User: The target is a phage tail assembly protein from Comamonas: MQTAEQITAGAAPDPSQVNPVELNTVTLQQPIKRGDTTITKVQLRVPLGGALRGIVLPELMHMQADAIMLVLPRITTPTLVKQEVENMHPADLVACGAMITRFLVPDSVMESLQQ
The starting binder is a nanobody: QVKLEESGGGLVQAGGSLRLSCAASERASRIFAMAWFRQAPGAEREFVAVIYWFFGSTYYADSVKGRFTISRDNAKVTVYLQMNNLKREDTAVYFCAVQVNVGFLKKPEYFDYWGQGTQVTVSS
Where do they meet?

Expert: Numbering each chain sequentially, the binder's CDR3 runs along the target's strand at Thr25 to Thr27, while CDR1 and CDR2 face a helical surface that includes target Ala98, Met99, Arg102 and Asp107. All structures and outcomes here are computed predictions, unchecked by experiment. Each variant builds on the best design so far, and only improvements carry forward.

User: True or false: Arg30→Glu + Phe55→Glu would cost the binder some binding.

Expert: True, predicted binding falls. Binder Arg30 grazes target Leu23 and Arg102, and binder Phe55 rests on target Met63. The variant cannot be placed reliably. A carboxylate probably suits methionine poorly, but either substitution could be responsible.

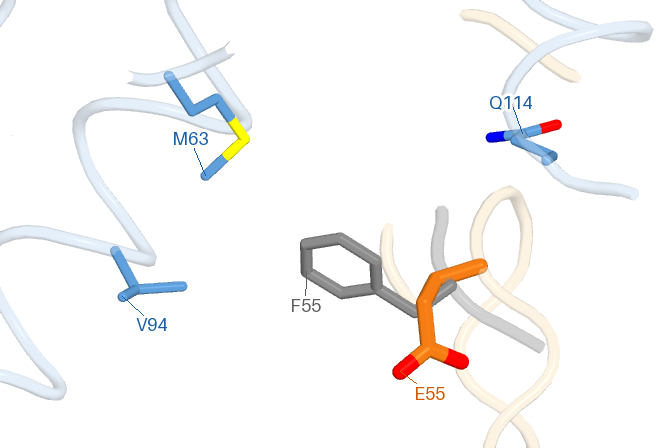
Phe55→Glu laid onto the earlier pose near target Met63, Val94 and Gln114, with the old side chain gray, the new orange and target residues blue. Each close-up shows one of several predicted models, with close polar atoms joined by dashes; some don't hold up in repeat predictions, and the text doesn't count them.

User: I only want variants that improve binding. Does Ser29→Ala qualify?

Expert: It doesn't; predicted binding is flat. Alanine removes the hydroxyl that hydrogen-bonds to target Asp107, but the new pose is too uncertain to show what replaces it. The starting design stays.

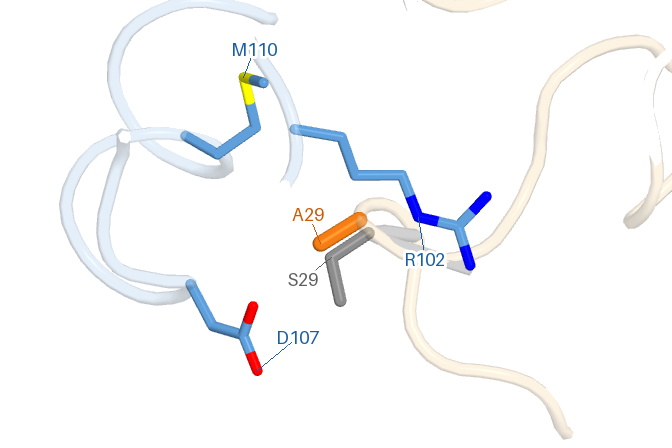
Ser29→Ala near target Arg102, Asp107 and Met110.

User: Will the target be bound less tightly after Ser29→Ala + Val102→Gly?

Expert: No, much more tightly in the prediction, and both carry forward. Binder Gly102 gives up valine's contact with target Val26 but keeps the backbone hydrogen bonds to Thr25 and Thr27. The pose shifts: binder Ala29 lies against target Asp107, Phe32 reaches target Ala95, and Phe104 moves from target Gln29 to Val94. Since Ala29 alone changes little, glycine probably allows the better fit, perhaps with alanine's help.

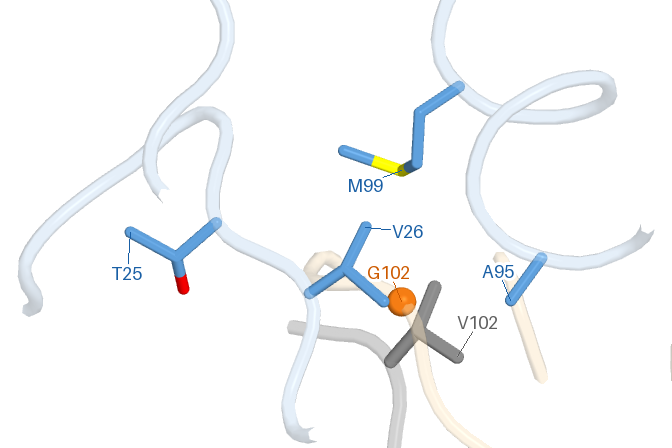
Val102→Gly near target Thr25, Val26, Ala95 and Met99.

User: Claim: Tyr113→Gln binds better than the best design so far. Agree?

Expert: Disagree; it is predicted to bind far worse. Binder Tyr113 covers target Val21, and with glutamine no dependable pose emerges. A flexible polar side chain seems a poor replacement for a ring against this hydrophobic residue.

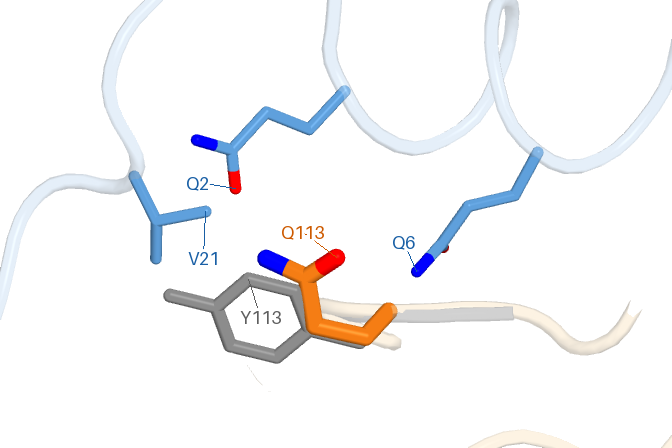
Tyr113→Gln laid onto the earlier pose near target Gln2, Gln6 and Val21.

User: True or false: Gly103→Tyr would weaken binding.

Expert: True, predicted binding drops sharply. Binder Gly103 skims target Val26, Thr27 and Ala95, and the tyrosine variant finds no convincing placement. The ring may lack room, or the loop may need glycine's backbone freedom.

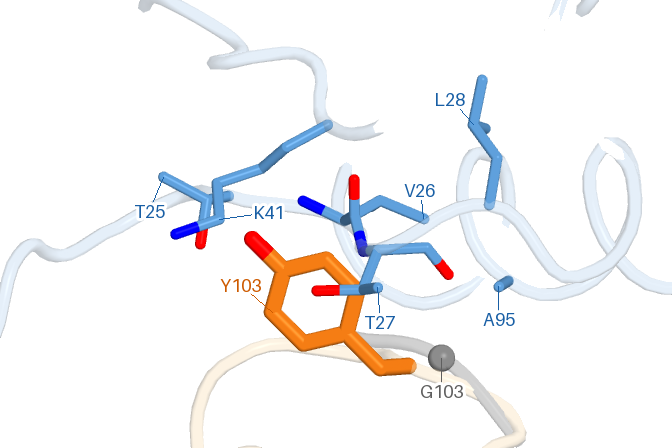
Gly103→Tyr laid onto the earlier pose near target Val26, Thr27 and Ala95.

User: Does Leu105→Gly qualify as an improvement?

Expert: It does; predicted binding rises, and it carries forward. Binder Leu105 leans on target Gln29, whereas glycine makes no lasting contact. Binder Phe55 also leaves target Met63. The gains come in CDR1, where Arg27 and Arg30 form salt bridges with target Glu111 and Asp107 respectively, and Ala29's backbone bonds to Glu111. Removing leucine may let the binder settle toward these acidic residues.

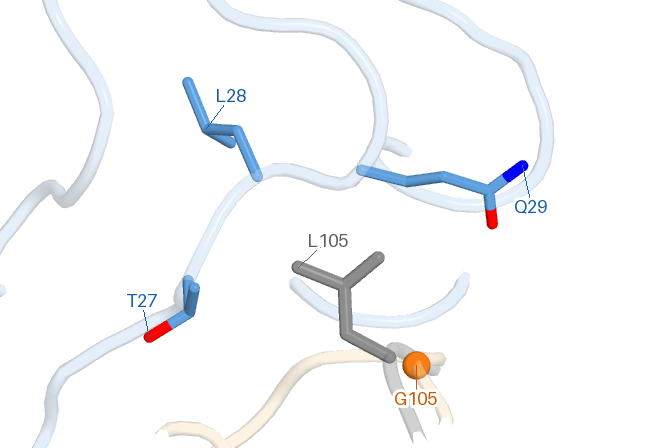
Leu105→Gly near target Thr27, Leu28 and Gln29.

User: Is the target held less tightly after Trp53→Phe?

Expert: No, more tightly by prediction, so this joins the best design so far. Either ring only brushes target Gln114. However, binder Ala28 gains a backbone hydrogen bond to Gln114, and binder Phe55 returns to target Met63. The smaller ring probably helps indirectly, by letting nearby loops sit better.

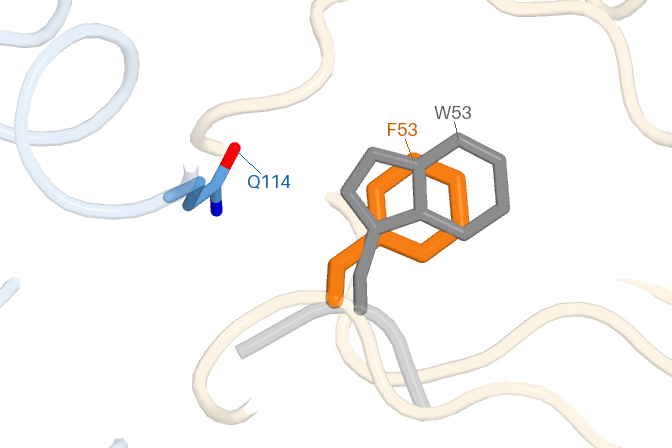
Trp53→Phe near target Gln114.

User: Claim: Gly102→Val makes a better binder. Agree?

Expert: Disagree; predicted binding is far worse. Valine keeps the backbone bonds and adds contact with target Val26, Ala95 and Met99. Yet the pose shifts, and binder Ala28, Arg30 and Phe32 lose their holds on target Gln114, Arg102 and Ala95, respectively. This reversal isolates glycine's value: valine seems to wedge the partners out of alignment.

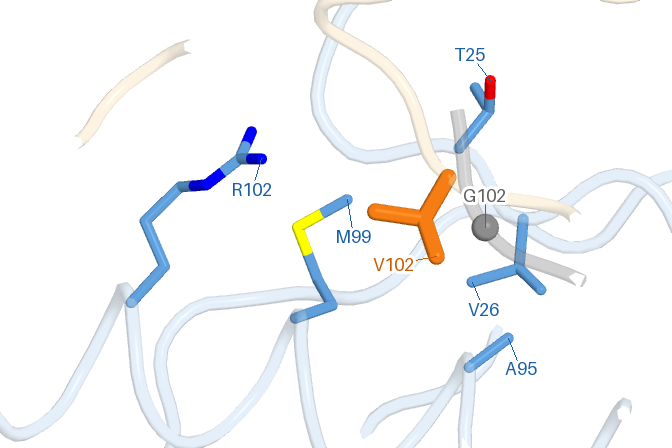
Gly102→Val near target Thr25, Val26, Ala95 and Met99.

User: True or false: Ala28→Asn + Gly103→Ser would cost some binding.

Expert: True, and the predicted loss is large. Binder Ala28 nestles against target Glu111, its backbone bonded to Glu111 and Gln114; asparagine merely grazes Asp107. Binder Ser103 only skims target Thr27. The pose moves and binder Arg27 loses its salt bridges. Either position may be short of room.

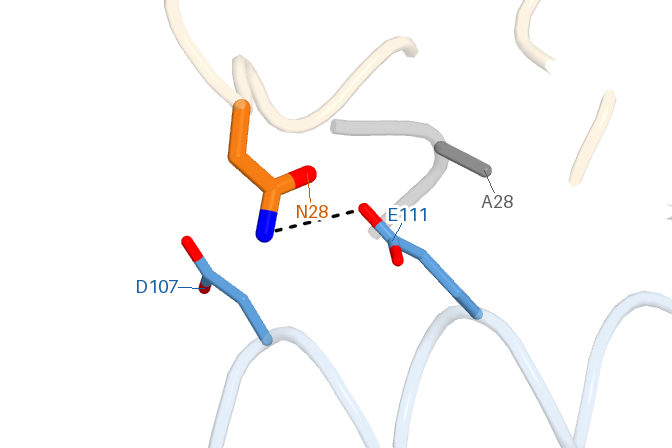
Ala28→Asn near target Asp107 and Glu111, with the old binder laid onto the new pose.

User: I need stronger binding. Does Phe53→Asn deliver?

Expert: It doesn't; predicted binding goes down. Asparagine, like phenylalanine, hardly reaches target Gln114. But the pose shifts, parting binder Ala29 from target Met110 and binder Phe54 from target Thr101, and breaking Ala28's bond to target Glu111. A medium-sized ring may support the loops best.

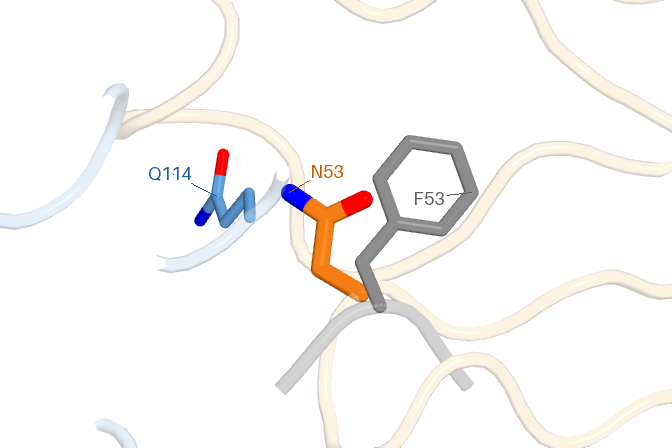
Phe53→Asn near target Gln114.

User: Will the target be bound less tightly after Phe54→Leu?

Expert: No, about equally tightly in the prediction, so phenylalanine stays. Binder Phe54 spans target Met63, Ala98, Thr101 and Met110, while leucine keeps only Ala98. The contacts don't explain the tolerance, though a smaller hydrophobic group may suffice.

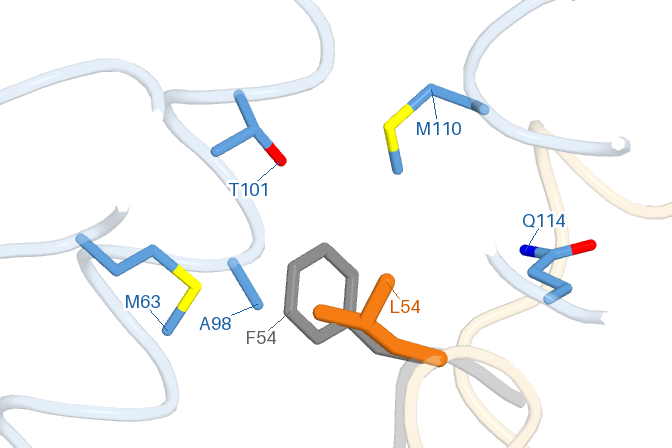
Phe54→Leu near target Met63, Ala98, Thr101 and Met110.

User: Claim: Asn101→Asp beats the best design so far. Agree?

Expert: Disagree; it is predicted to bind much worse. Binder Asn101 hydrogen-bonds to the backbone of target Glu22, Asn24 and Thr25. Aspartate loses the Glu22 bond and contact with Leu23, while binder Asp112 and Tyr113 leave target Val21. Asparagine's amide can donate hydrogen bonds and a carboxylate cannot, which probably matters here.

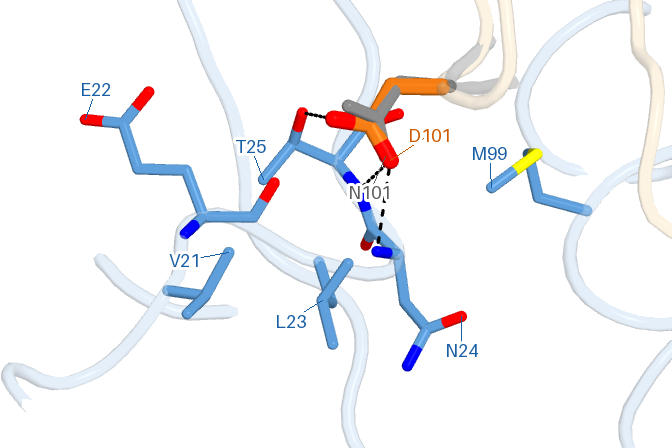
Asn101→Asp near target Glu22, Leu23, Asn24 and Thr25.

User: True or false: Ala28→Asp would reduce binding.

Expert: True, the model predicts a loss. Aspartate keeps none of alanine's contacts with target Glu111 and Gln114, and binder Arg27 loses its salt bridge to target Asp107. Added bulk and negative charge both seem ill suited to this acidic patch.

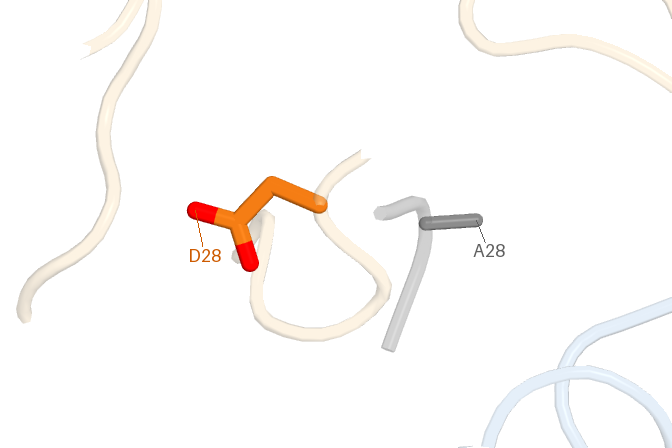
Ala28→Asp, with the old binder laid onto the new pose and no target residue close enough to draw.

User: Does Arg30→Leu count as an improvement?

Expert: It doesn't; predicted binding declines. Leucine preserves the backbone bond to target Arg102 but cannot form the salt bridge with Asp107. Binder Arg27 and Ala28 also lose bonds to target Glu111, suggesting that the positive charge steadies the whole loop.

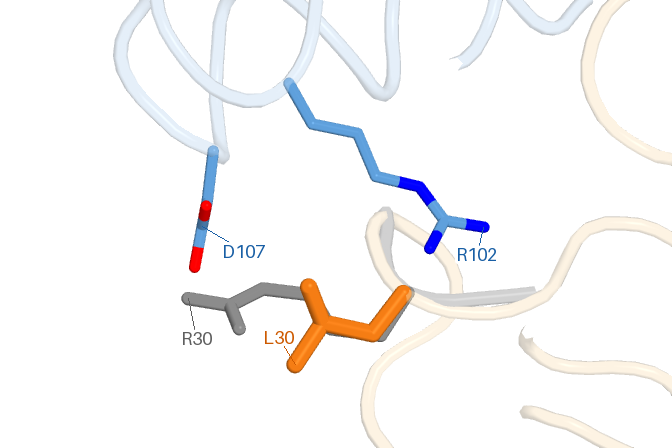
Arg30→Leu near target Arg102 and Asp107.

User: Does the grip loosen after Ile31→Asp + Asn101→Gly?

Expert: Yes, greatly in the prediction. Binder position 31 only brushes the target before and after, but Gly101 loses asparagine's hydrogen bonds to target Glu22, Asn24 and Thr25. The pose shifts and binder Arg27 leaves target Asp107. The missing amide is the likelier cause, though Asp31 may contribute.

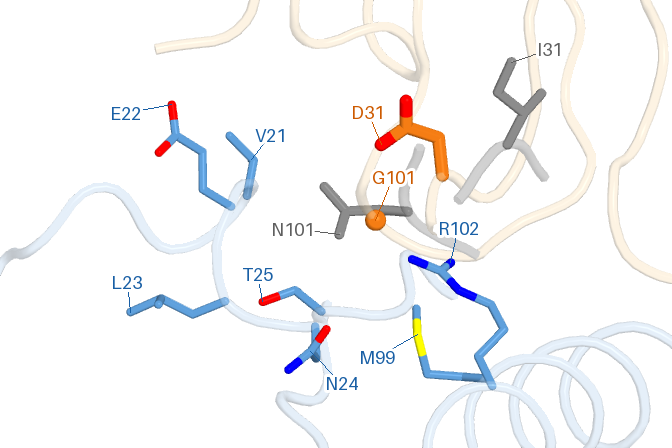
Asn101→Gly + Ile31→Asp near target Glu22, Asn24, Thr25 and Arg102.

User: Claim: Ala28→Thr gives a better binder. Agree?

Expert: Disagree; predicted binding is weaker. Threonine only grazes target Glu111 and Gln114, losing alanine's backbone bonds, and binder Ala29's bond to Glu111 goes too. Since even a neutral replacement hurts, this position probably needs a small side chain to bring the backbone close.

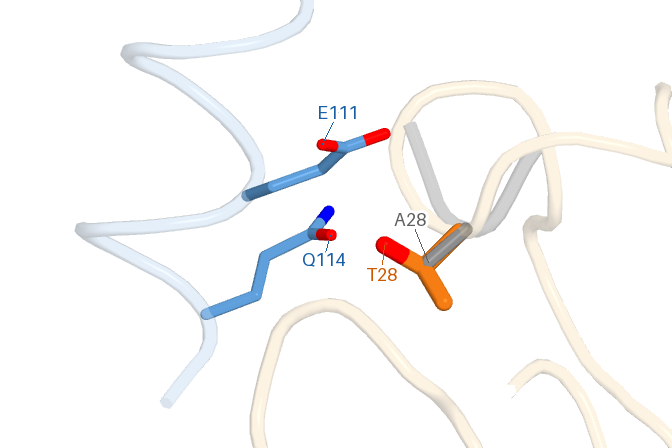
Ala28→Thr near target Glu111 and Gln114.

User: True or false: Asn101→Arg + Gly102→Asp would cost binding.

Expert: True, heavily so in the prediction. Both original residues hydrogen-bond along the target's strand around Thr25, and the variant has no trustworthy pose. Large charged side chains probably fit this close approach badly, though their effects cannot be separated.

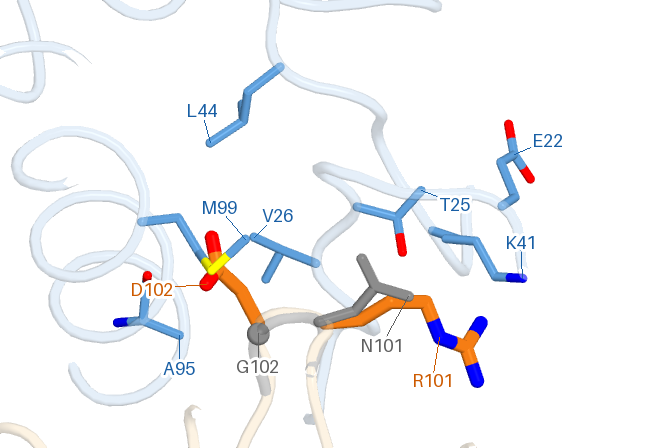
Asn101→Arg + Gly102→Asp laid onto the earlier pose near target Glu22, Thr25, Val26 and Met99.

User: I'm after tighter binding. Does Val100→Phe qualify?

Expert: It doesn't; predicted binding falls steeply. The backbone bond to target Arg102 survives, and binder Arg72 gains a bond to target Gln114, but binder Tyr113 leaves target Val21. The ring may disturb CDR3, although the contacts don't fully explain so large a drop.

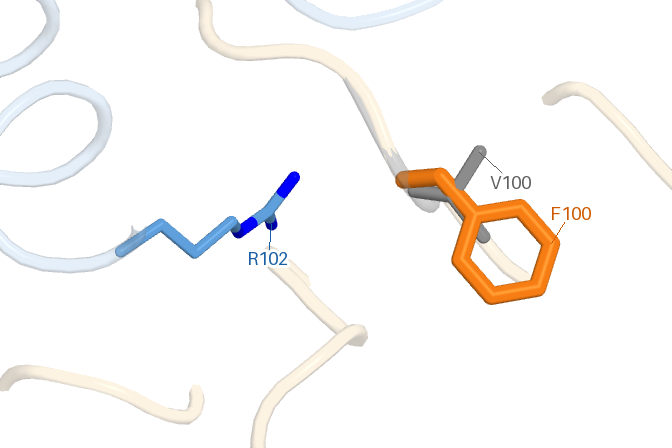
Val100→Phe near target Arg102, with the old binder laid onto the new pose.

User: Will the target be bound less tightly after Ala29→Ser + Gly102→Val?

Expert: Yes, far less tightly by prediction. Binder Ser29 hydrogen-bonds to target Glu111 and Gln114 but leaves Asp107, and binder Ala28 loses Glu111. Binder Val102 again presses against target Ala95 and Met99. Valine alone causes a large loss, so serine need not be to blame.

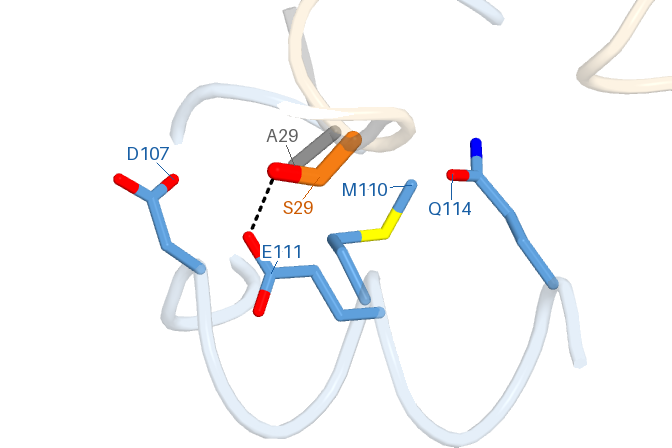
Ala29→Ser near target Asp107, Met110, Glu111 and Gln114.

User: Which design is best overall?

Expert: The one carrying Ser29→Ala + Trp53→Phe + Val102→Gly + Leu105→Gly. It has a confidently modelled interface and is predicted to bind far better than the start.
Its sequence is: QVKLEESGGGLVQAGGSLRLSCAASERAARIFAMAWFRQAPGAEREFVAVIYFFFGSTYYADSVKGRFTISRDNAKVTVYLQMNNLKREDTAVYFCAVQVNGGFGKKPEYFDYWGQGTQVTVSS

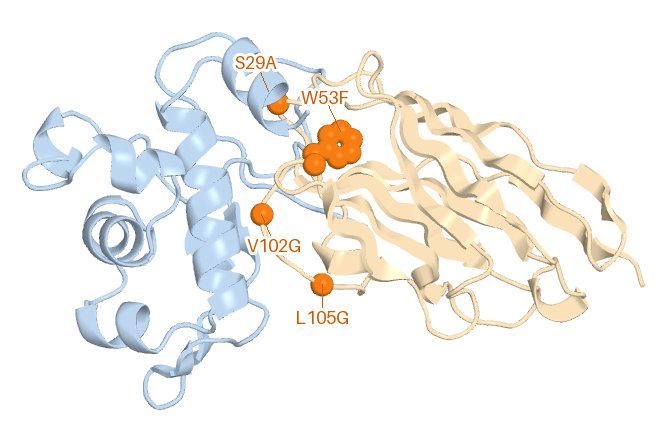
The final complex, with the target pale blue, the binder pale orange and side chains differing from the start as orange spheres.

User: What does this target want from a binder?

Expert: Along the target's strand, the predictions favor a close backbone approach: binder Asn101 supplies an amide, Gly102 pairs with target Thr25 and Thr27, and glycines at binder 103 and 105 leave the loop uncluttered. Against target Asp107 and Glu111, they favor positive charge from binder Arg27 and Arg30, with small residues between them, especially Ala28.

Hydrophobic groups complete the modelled interface. Binder Phe32, Phe54, Phe55 and Phe104 cover the target surface around Met63, Val94, Ala95 and Met99, and binder Tyr113 covers target Val21. Leucine is tolerated at binder 54, while phenylalanine does best of the residues tried at 53.

The predictions argue against added bulk at binder 28, 100, 102 and 103, acidic residues at 28 and 101, and losing Arg30's charge or Tyr113's ring. They favor side chains that let the loops seat together, even at the cost of a local contact.